A nanobody against a bacterial tRNA-binding domain protein

The target is a bacterial protein containing a tRNA-binding domain, and the sequence may cover just one domain. The site spans strands and loops, mixing hydrophobic side chains with charged and polar ones. All structures and outcomes here are computed, and none has been checked by experiment.

Target sequence: MATITNFKKFDMRVGTIIKVEDFITARNPSYIVYVDFGGDLQMKKSTVQATNYSKEALIGKQIVAVTNLPAKKMNDCISEVFILGVRAKEGGLSLLVPDDNAENGERIF

Starting nanobody: QVQLVETGGGLVQPGGSLRLSCTASGFLFGVKFDTWYRQAPGKQRELVAVIYRSDGKTNYTDSVRGRFTISRDNTKNMVYLQMNSLKPEDTAVYYCNVNGSDSWGQGTQVTVSS

Backbone model:
């Protein structure tokens, strides 16, 4: 049984995608994204299997990511945060997003 | 399509200052933010700063925070990067970018050398 203390161990934040690049060396179709998490957090790089989105649809989109996991090396890219999503009904990824716009860096609670 | 021209680069001593300018021409609908990137020899292009058009909020990569300031003149459609307290590790070609687009200018060389 998970507890609220367990939940609070994960630092999940809102950020804005400000750049999207093809991740050419990925085993599965993926992007490299740069995400602005606001003041306390740096601008972060991550990988995400969200190629069902166009790059234009991702740019400026707010997302939710876990920010306090160890960075993971993904071939020639270091993924610094874990972007949250579910499987999309039509295939690919459906990103978790704030319902309304939030300030970058807002913590999930 | 957007064309970008970066200017203001040069050779400076450590501790010096430079002001970079970015002129954007052409039409790009729905622009939300402007950015500066830099690329040092043998390294990947890295994000340096962002400014949001809606509210003027900014953010910076940690290595330049407190030393660099991104700003925008909305009437002239120009973006600036004021670089103070320059260090040898700031040596790179600097590029502006509009809204995370795939359009790039030639960049402007900044060299910080004693």
């Amino acid at each position: 049984m998970a507890t609220i203390t367990n939940f609070k161990k994960f630092d999940m934040r809102v950020g804005t995608i400000i750049k999207v690049e093809d991740f050419i060396t990925a085993r599965n179709p993926s992007y490299i994204v740069y995400v602005d998490f606001g003041g306390d957090l740096q601008m972060k790089k991550s990988t995400v299997q969200a190629t069902n989105y166009s790059k234009e649809a991702l740019i400026g989109k707010q997302i939710v990511a876990v920010t306090n996991l160890p960075a993971k090396k993904m071939n020639d890219c270091i993924s610094e945060v874990f972007i949250l999503g579910v499987r999309a009904k039509e295939g690919g990824l459906s990103l978790l997003v704030p319902d309304d716009n939030a300030e970058n860096g807002e913590r999930i609670f | 399509q957007v064309q970008l021209v970066e200017t203001g680069g040069g050779l400076v001593q450590p501790g010096g200052s430079l002001r970079l300018s970015c002129t954007a021409s052409g039409f790009l609908f729905g622009v939300k933010f402007d950015t500066w990137y830099r690329q040092a020899p043998g390294k990947q292009r890295e994000l340096v700063a962002v400014i949001y058009r809606s509210d003027g909020k900014t953010n910076y990569t940690d290595s330049v925070r407190g030393r660099f300031t991104i700003s925008r003149d909305n009437t002239k459609n120009m973006v600036y990067l004021q670089m103070n307290s320059l260090k040898p590790e700031d040596t790179a070609v600097y590029y502006c970018n509009v809204n995370g687009s795939d359009s790039w200018g030639q960049g402007t060389q900044v060299t910080v050398s004693s």

Numbering is sequential along each chain, with no antibody scheme. Every swap is in the binder and is judged against the incumbent, the best design so far. Initially, binder Phe33 in CDR1 rests on target Ile18 and Ile59, while Tyr52 and Asn59 in CDR2 hydrogen-bond to target Asp36.

Trial 1 swaps Asn59 to Tyr and, in CDR3, Asn99 to Phe. Predicted binding is much weaker, with no reliable placement on the target. Asn59 fits against target Asp36 and Gly38, where a ring may be too bulky, while Asn99 only grazes target Ile59.

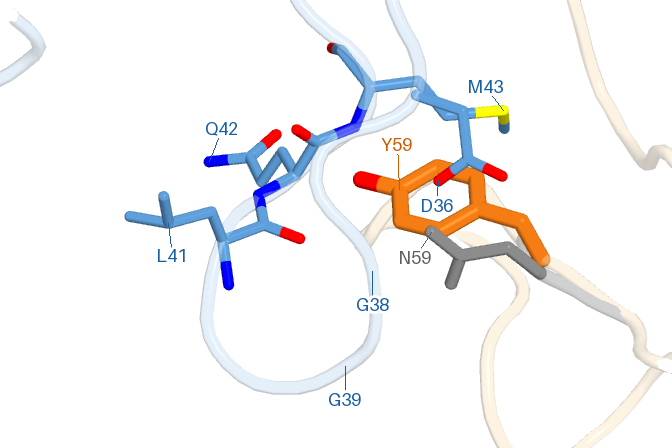
Asn59 to Tyr near target Asp36 and Gly38, with the old side chain gray, the new one orange and target residues blue. Each close-up shows one of several predicted models, with close polar atoms joined by dashes; the text goes by what most predictions agree on, which may be fewer bonds.

Trial 2 changes Gly100 to Thr and Asp102 to Thr in CDR3. The variant ranks far lower, and its position is uncertain. Neutral threonine cannot replace Asp102's salt bridge to target Lys19, and a branched residue in place of glycine may constrain the loop.

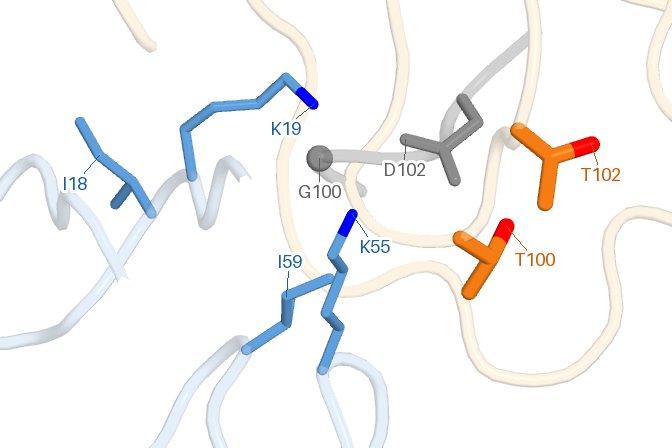
Asp102 to Thr and Gly100 to Thr, with target Ile18, Lys19 and Ile59.

Trial 3, Phe33 to Ser with Tyr52 to Trp, is predicted to diminish binding sharply. No dependable complex emerges. Serine probably leaves the target's isoleucines uncovered, and tryptophan lacks the hydroxyl that suits Tyr52 to bonding with target Asp36 and Asn104.

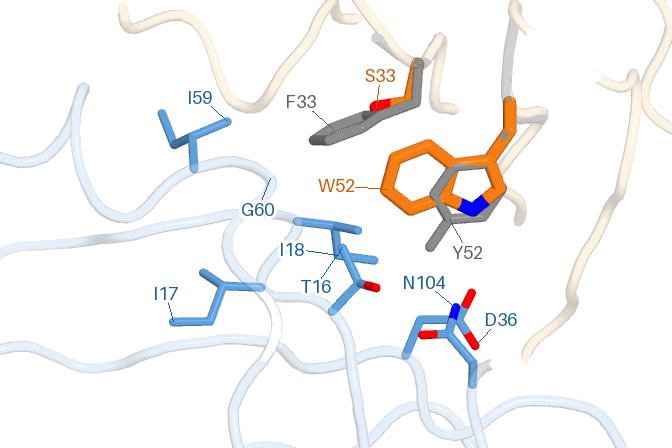
Tyr52 to Trp and Phe33 to Ser, with target Ile18, Asp36, Ile59 and Asn104.

Trial 4 combines Phe33 to Ile, Tyr52 to His and, also in CDR2, Lys57 to Leu. It ranks far lower and cannot be docked with confidence. Leucine gives up Lys57's salt bridge to target Glu103, and the other replacements may be too short for the original contacts.

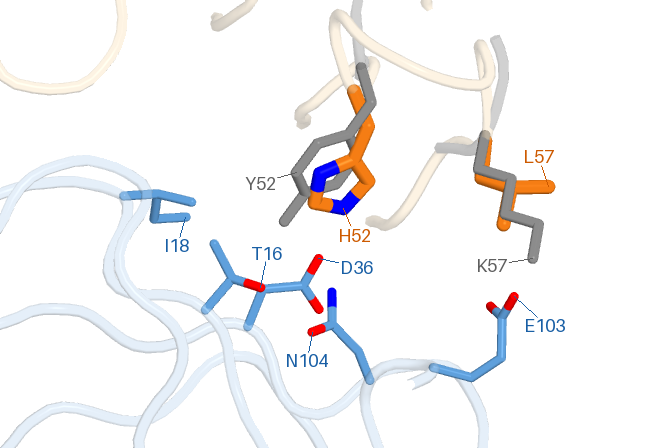
Tyr52 to His and Lys57 to Leu, with target Asp36, Glu103 and Asn104.

Trial 5 swaps Phe33 to Asn, Val50 to Tyr in CDR2, and Gly100 to Gln. Expected affinity falls steeply, leaving the geometry unresolved. Val50 and Gly100 only brush the target around Ile18. Enlarging them may cause crowding, while polar asparagine is a poor match for the isoleucines under Phe33.

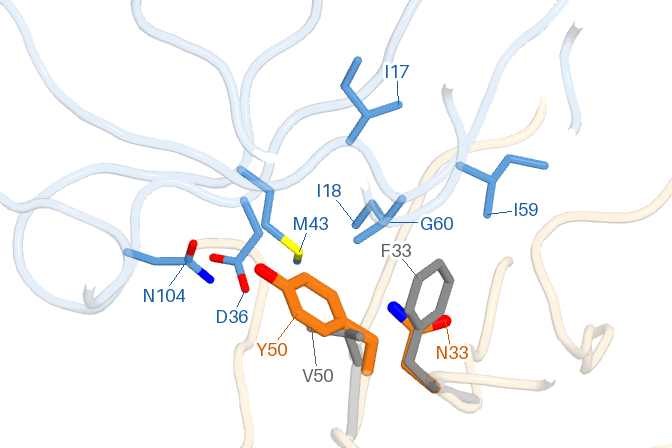
Val50 to Tyr and Phe33 to Asn, with target Ile18, Asp36, Met43 and Ile59.

Trial 6 pairs Phe33 to Ile with Asn99 to Asp. Predicted binding is far weaker, without a trustworthy pose. Losing the ring and putting a charge near hydrophobic target Ile59 could both contribute.

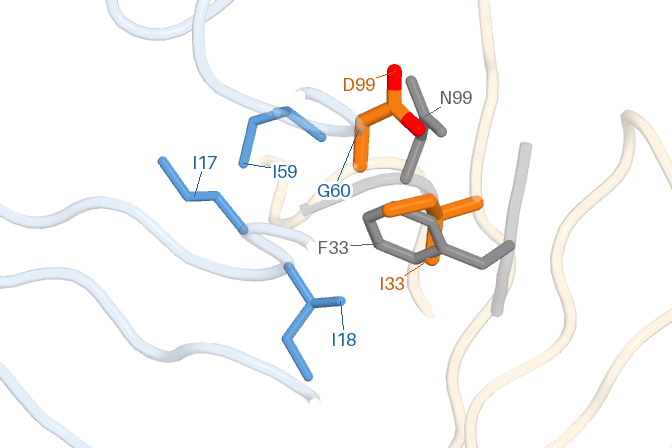
Phe33 to Ile and Asn99 to Asp, with target Ile18 and Ile59.

Trial 7 changes Phe33 to Met, Val50 to Trp and Gly100 to Phe. It ranks far lower, and the new contacts cannot be established. All the replacements are hydrophobic, which suggests that greasy bulk around target Ile18 is insufficient without a matching shape.

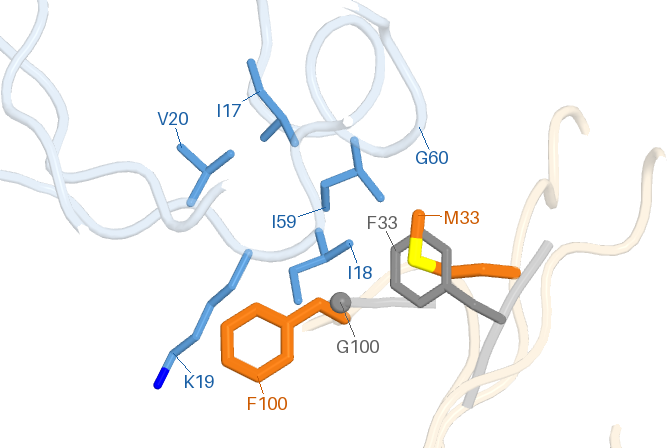
Phe33 to Met and Gly100 to Phe, with target Ile18, Lys19 and Ile59.

Trial 8, Phe33 to Trp with Ser101 to Pro in CDR3, is expected to reduce affinity greatly. The binder finds no convincing position. Tryptophan may overfill Phe33's place, and since Ser101 hardly reaches target Lys19, any effect of proline probably comes through loop shape.

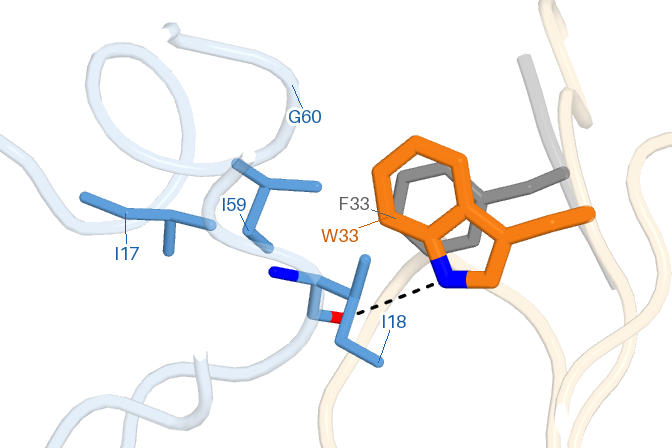
Phe33 to Trp, with target Ile18, Ile59 and Gly60.

Trial 9 swaps Phe29 to Pro in CDR1, and Ser54 to Asp and Lys57 to Arg in CDR2. It ranks higher and replaces the starting design as the incumbent. Positions 29 and 54 make no lasting target contact before or after, and Lys57's salt bridge gives way to glancing contact with target Glu103 and Asn104. These contacts do not explain the gain.

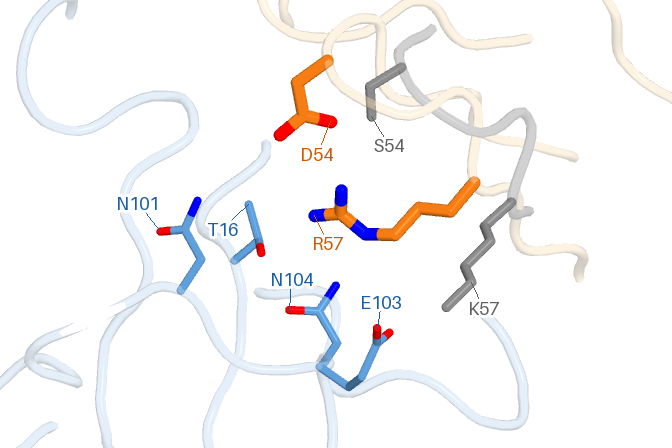
Lys57 to Arg and Ser54 to Asp, with target Asn101, Glu103 and Asn104.

Trial 10 changes Tyr52 to Ile and Asn59 to Phe. Predicted binding is much weaker, with no reliable complex. Both original side chains hydrogen-bond to target Asp36 and neither replacement can, so that carboxylate would probably be left without partners.

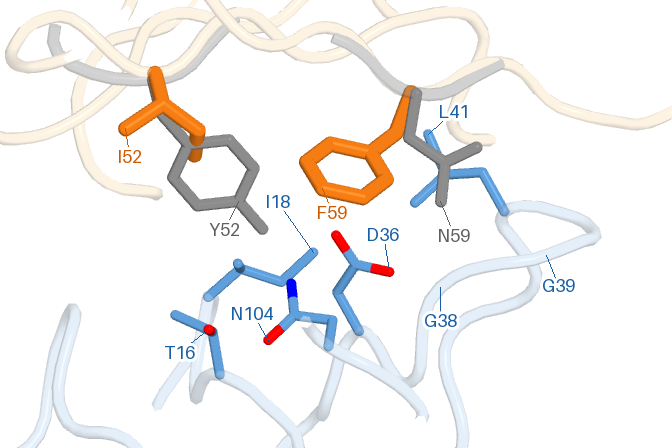
Asn59 to Phe and Tyr52 to Ile, with target Thr16, Asp36 and Asn104.

Trial 11, Thr58 to Gly in CDR2 with Gly100 to Glu, is predicted to boost binding, and both swaps are kept. Where glycine skimmed target Ile18 and Ile59, Glu100 lies against the oppositely charged target Lys19. Position 58 still has no steady contact. Elsewhere, Phe33 gains contact with target Gly60, Tyr52 meets target Ile18, and Asp54 hydrogen-bonds to target Asn101. Charge complementarity and a more flexible CDR2 could each contribute.

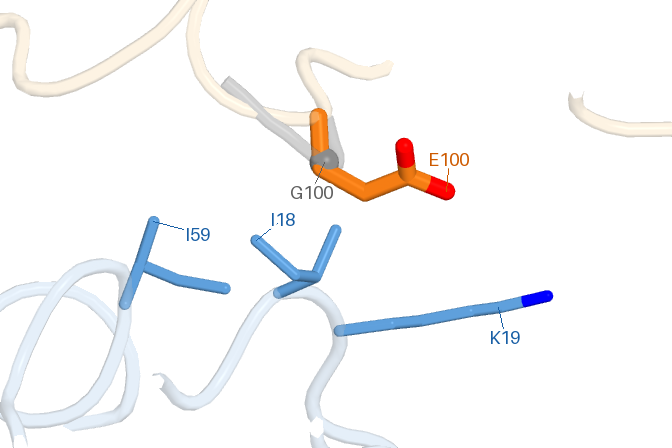
Gly100 to Glu, with target Ile18, Lys19 and Ile59.

Trial 12 combines Tyr52 to Trp, Asn59 to Arg and Glu100 to Met. The variant ranks far lower and has no well-defined placement. It removes the negative charge beside target Lys19 and enlarges both partners of target Asp36. Arginine may not fit where Asn59 now nestles against target Gly38 and Leu41 and bonds to the backbone of target Gly39.

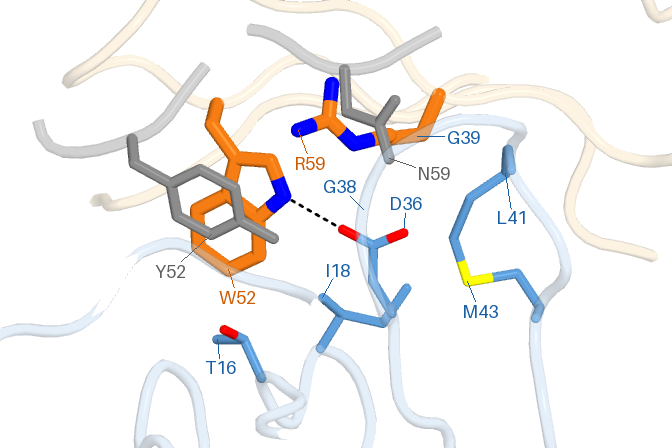
Asn59 to Arg and Tyr52 to Trp, with target Asp36, Gly38, Gly39 and Leu41.

Trial 13 swaps Arg57 to Lys and Glu100 to Arg. This is expected to reduce affinity sharply. Arg57 has a salt bridge to target Glu103 in the incumbent, and lysine preserves it. Arg100, however, leaves target Lys19 and only grazes target Glu56. The binder shifts, losing contacts that include Asp54's hydrogen bond. Repulsion from Lys19 is a plausible cause, though the swap is not tested alone.

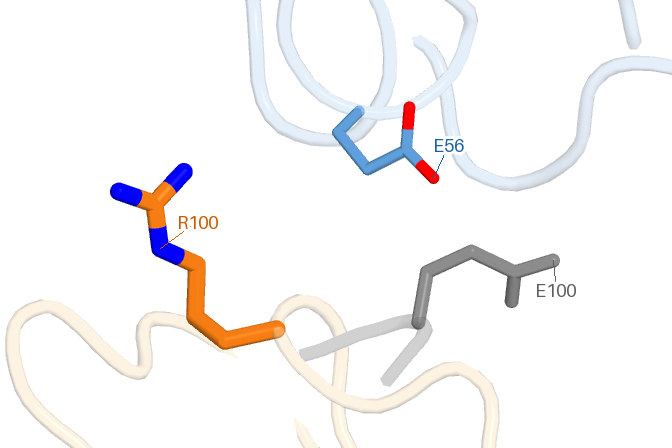
Glu100 to Arg, with target Glu56.

Trial 14 pairs Val50 to Trp with Asn59 to Thr, and ranks far lower. Val50 touches target Leu41, whereas tryptophan reaches target Ile18 and Met43 and hydrogen-bonds to target Asp36. Thr59 loses asparagine's hydrogen bonds. The binder moves, taking Phe33 off target Gly60 and bringing its own Asp55 near the like-charged target Glu103. The new contacts apparently cannot offset these changes.

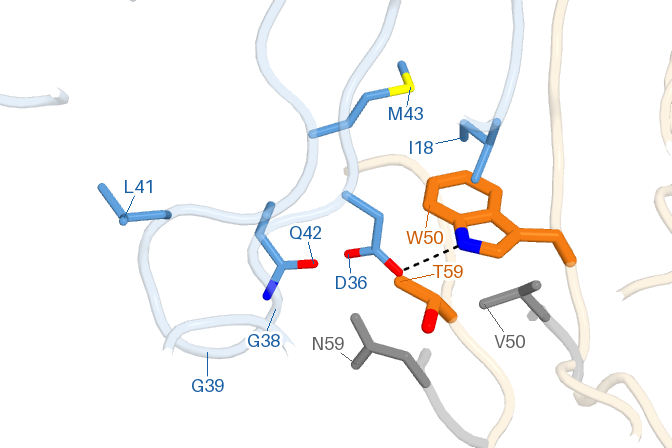
Val50 to Trp and Asn59 to Thr, with target Ile18, Asp36, Leu41 and Met43.

Trial 15 changes Gly30 to Asn in CDR1 and Asp55 to Asn in CDR2. Predicted binding is stronger, and this becomes the incumbent. Neither original residue holds a target contact, nor does Asn30, while Asn55 just brushes target Glu103. Removing a negative charge near that glutamate may help, but the contacts offer little evidence.

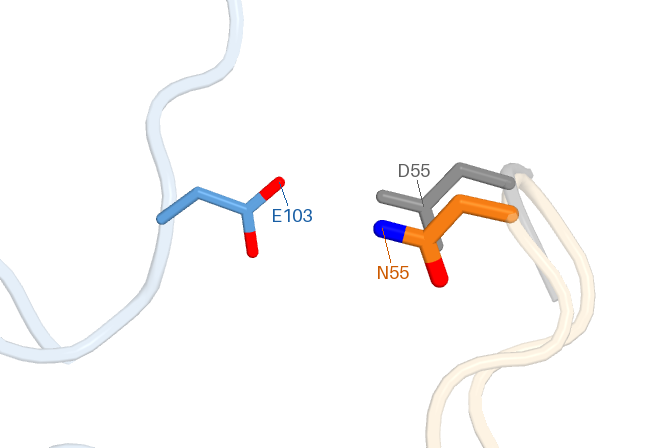
Asp55 to Asn, with target Glu103.

Trial 16, Phe33 to Ile with Asn59 to Gln, is predicted to diminish binding greatly. Ile33 retains both target isoleucines but misses target Gly60. Gln59 keeps the hydrogen bonds but loses close packing against target Asp36 and Gly38. Although framework Arg65 gains a salt bridge to target Asp40, Tyr52 loses its bond to target Asn104, and packing on target Glu103 and Leu41 thins. Shape appears to matter even when chemistry is conserved.

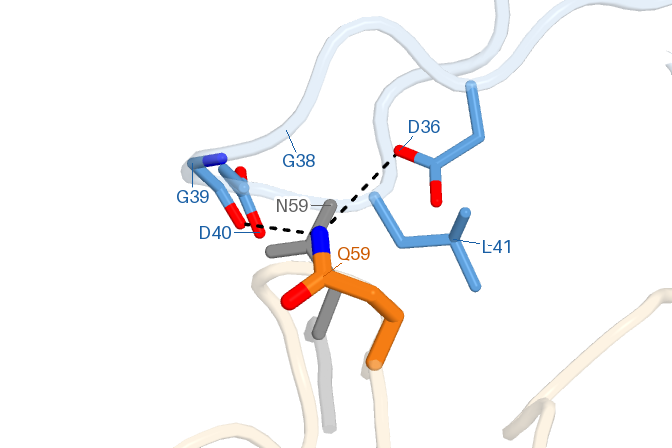
Asn59 to Gln, with target Asp36, Gly38, Gly39 and Leu41.

Trial 17 swaps Phe33 to Leu and Tyr52 to Lys. It ranks far lower. Leucine keeps Phe33's partners, while Lys52 still touches target Thr16 but forms no hydrogen bond to target Asp36 or Asn104. Glu100 also loses contact with target Ile59. The missing bonds are a likely cause, though leucine may contribute.

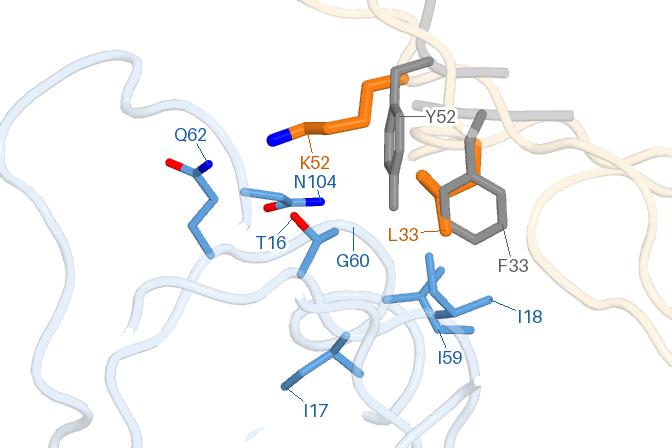
Phe33 to Leu and Tyr52 to Lys, with target Thr16, Ile18, Ile59 and Asn104.

The best design is the one from trial 15, carrying Phe29 to Pro, Gly30 to Asn, Ser54 to Asp, Asp55 to Asn, Lys57 to Arg, Thr58 to Gly and Gly100 to Glu. It ranks far higher than the start, and its interface is modelled with confidence.

Final nanobody: QVQLVETGGGLVQPGGSLRLSCTASGFLPNVKFDTWYRQAPGKQRELVAVIYRDNGRGNYTDSVRGRFTISRDNTKNMVYLQMNSLKPEDTAVYYCNVNESDSWGQGTQVTVSS

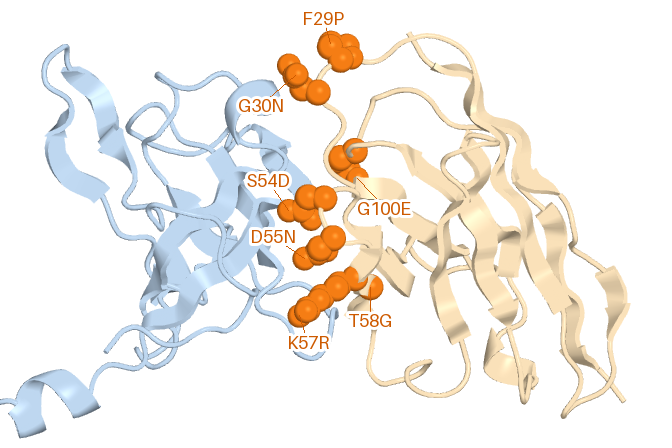
The final complex, with the target pale blue, the binder pale orange and side chains that differ from the start as orange spheres.

Against this target, the predictions favor keeping a phenyl ring at binder position 33 over target Ile18, Ile59 and Gly60, a tyrosine at 52 bonding to target Asp36 and Asn104, and a compact asparagine at 59 bonding to target Asp36 and the Gly39 backbone. Every variant altering these positions ranks far lower, though each carries more than one swap. Beside them, binder Leu47, Val50 and Thr61 pack around target Leu41, and binder Tyr60 pairs with its backbone.

Around that core, the predictions favor complementary polar residues: glutamate at 100 by target Lys19, aspartate at 54 bonding to target Asn101, and a positive side chain at 57 with a neutral one at 55 near target Glu103. With the same caution about combined swaps, they disfavor large aromatics at 50, a positive charge at 100, and changes that deprive target Asp36 of its closely fitted hydrogen-bond partners.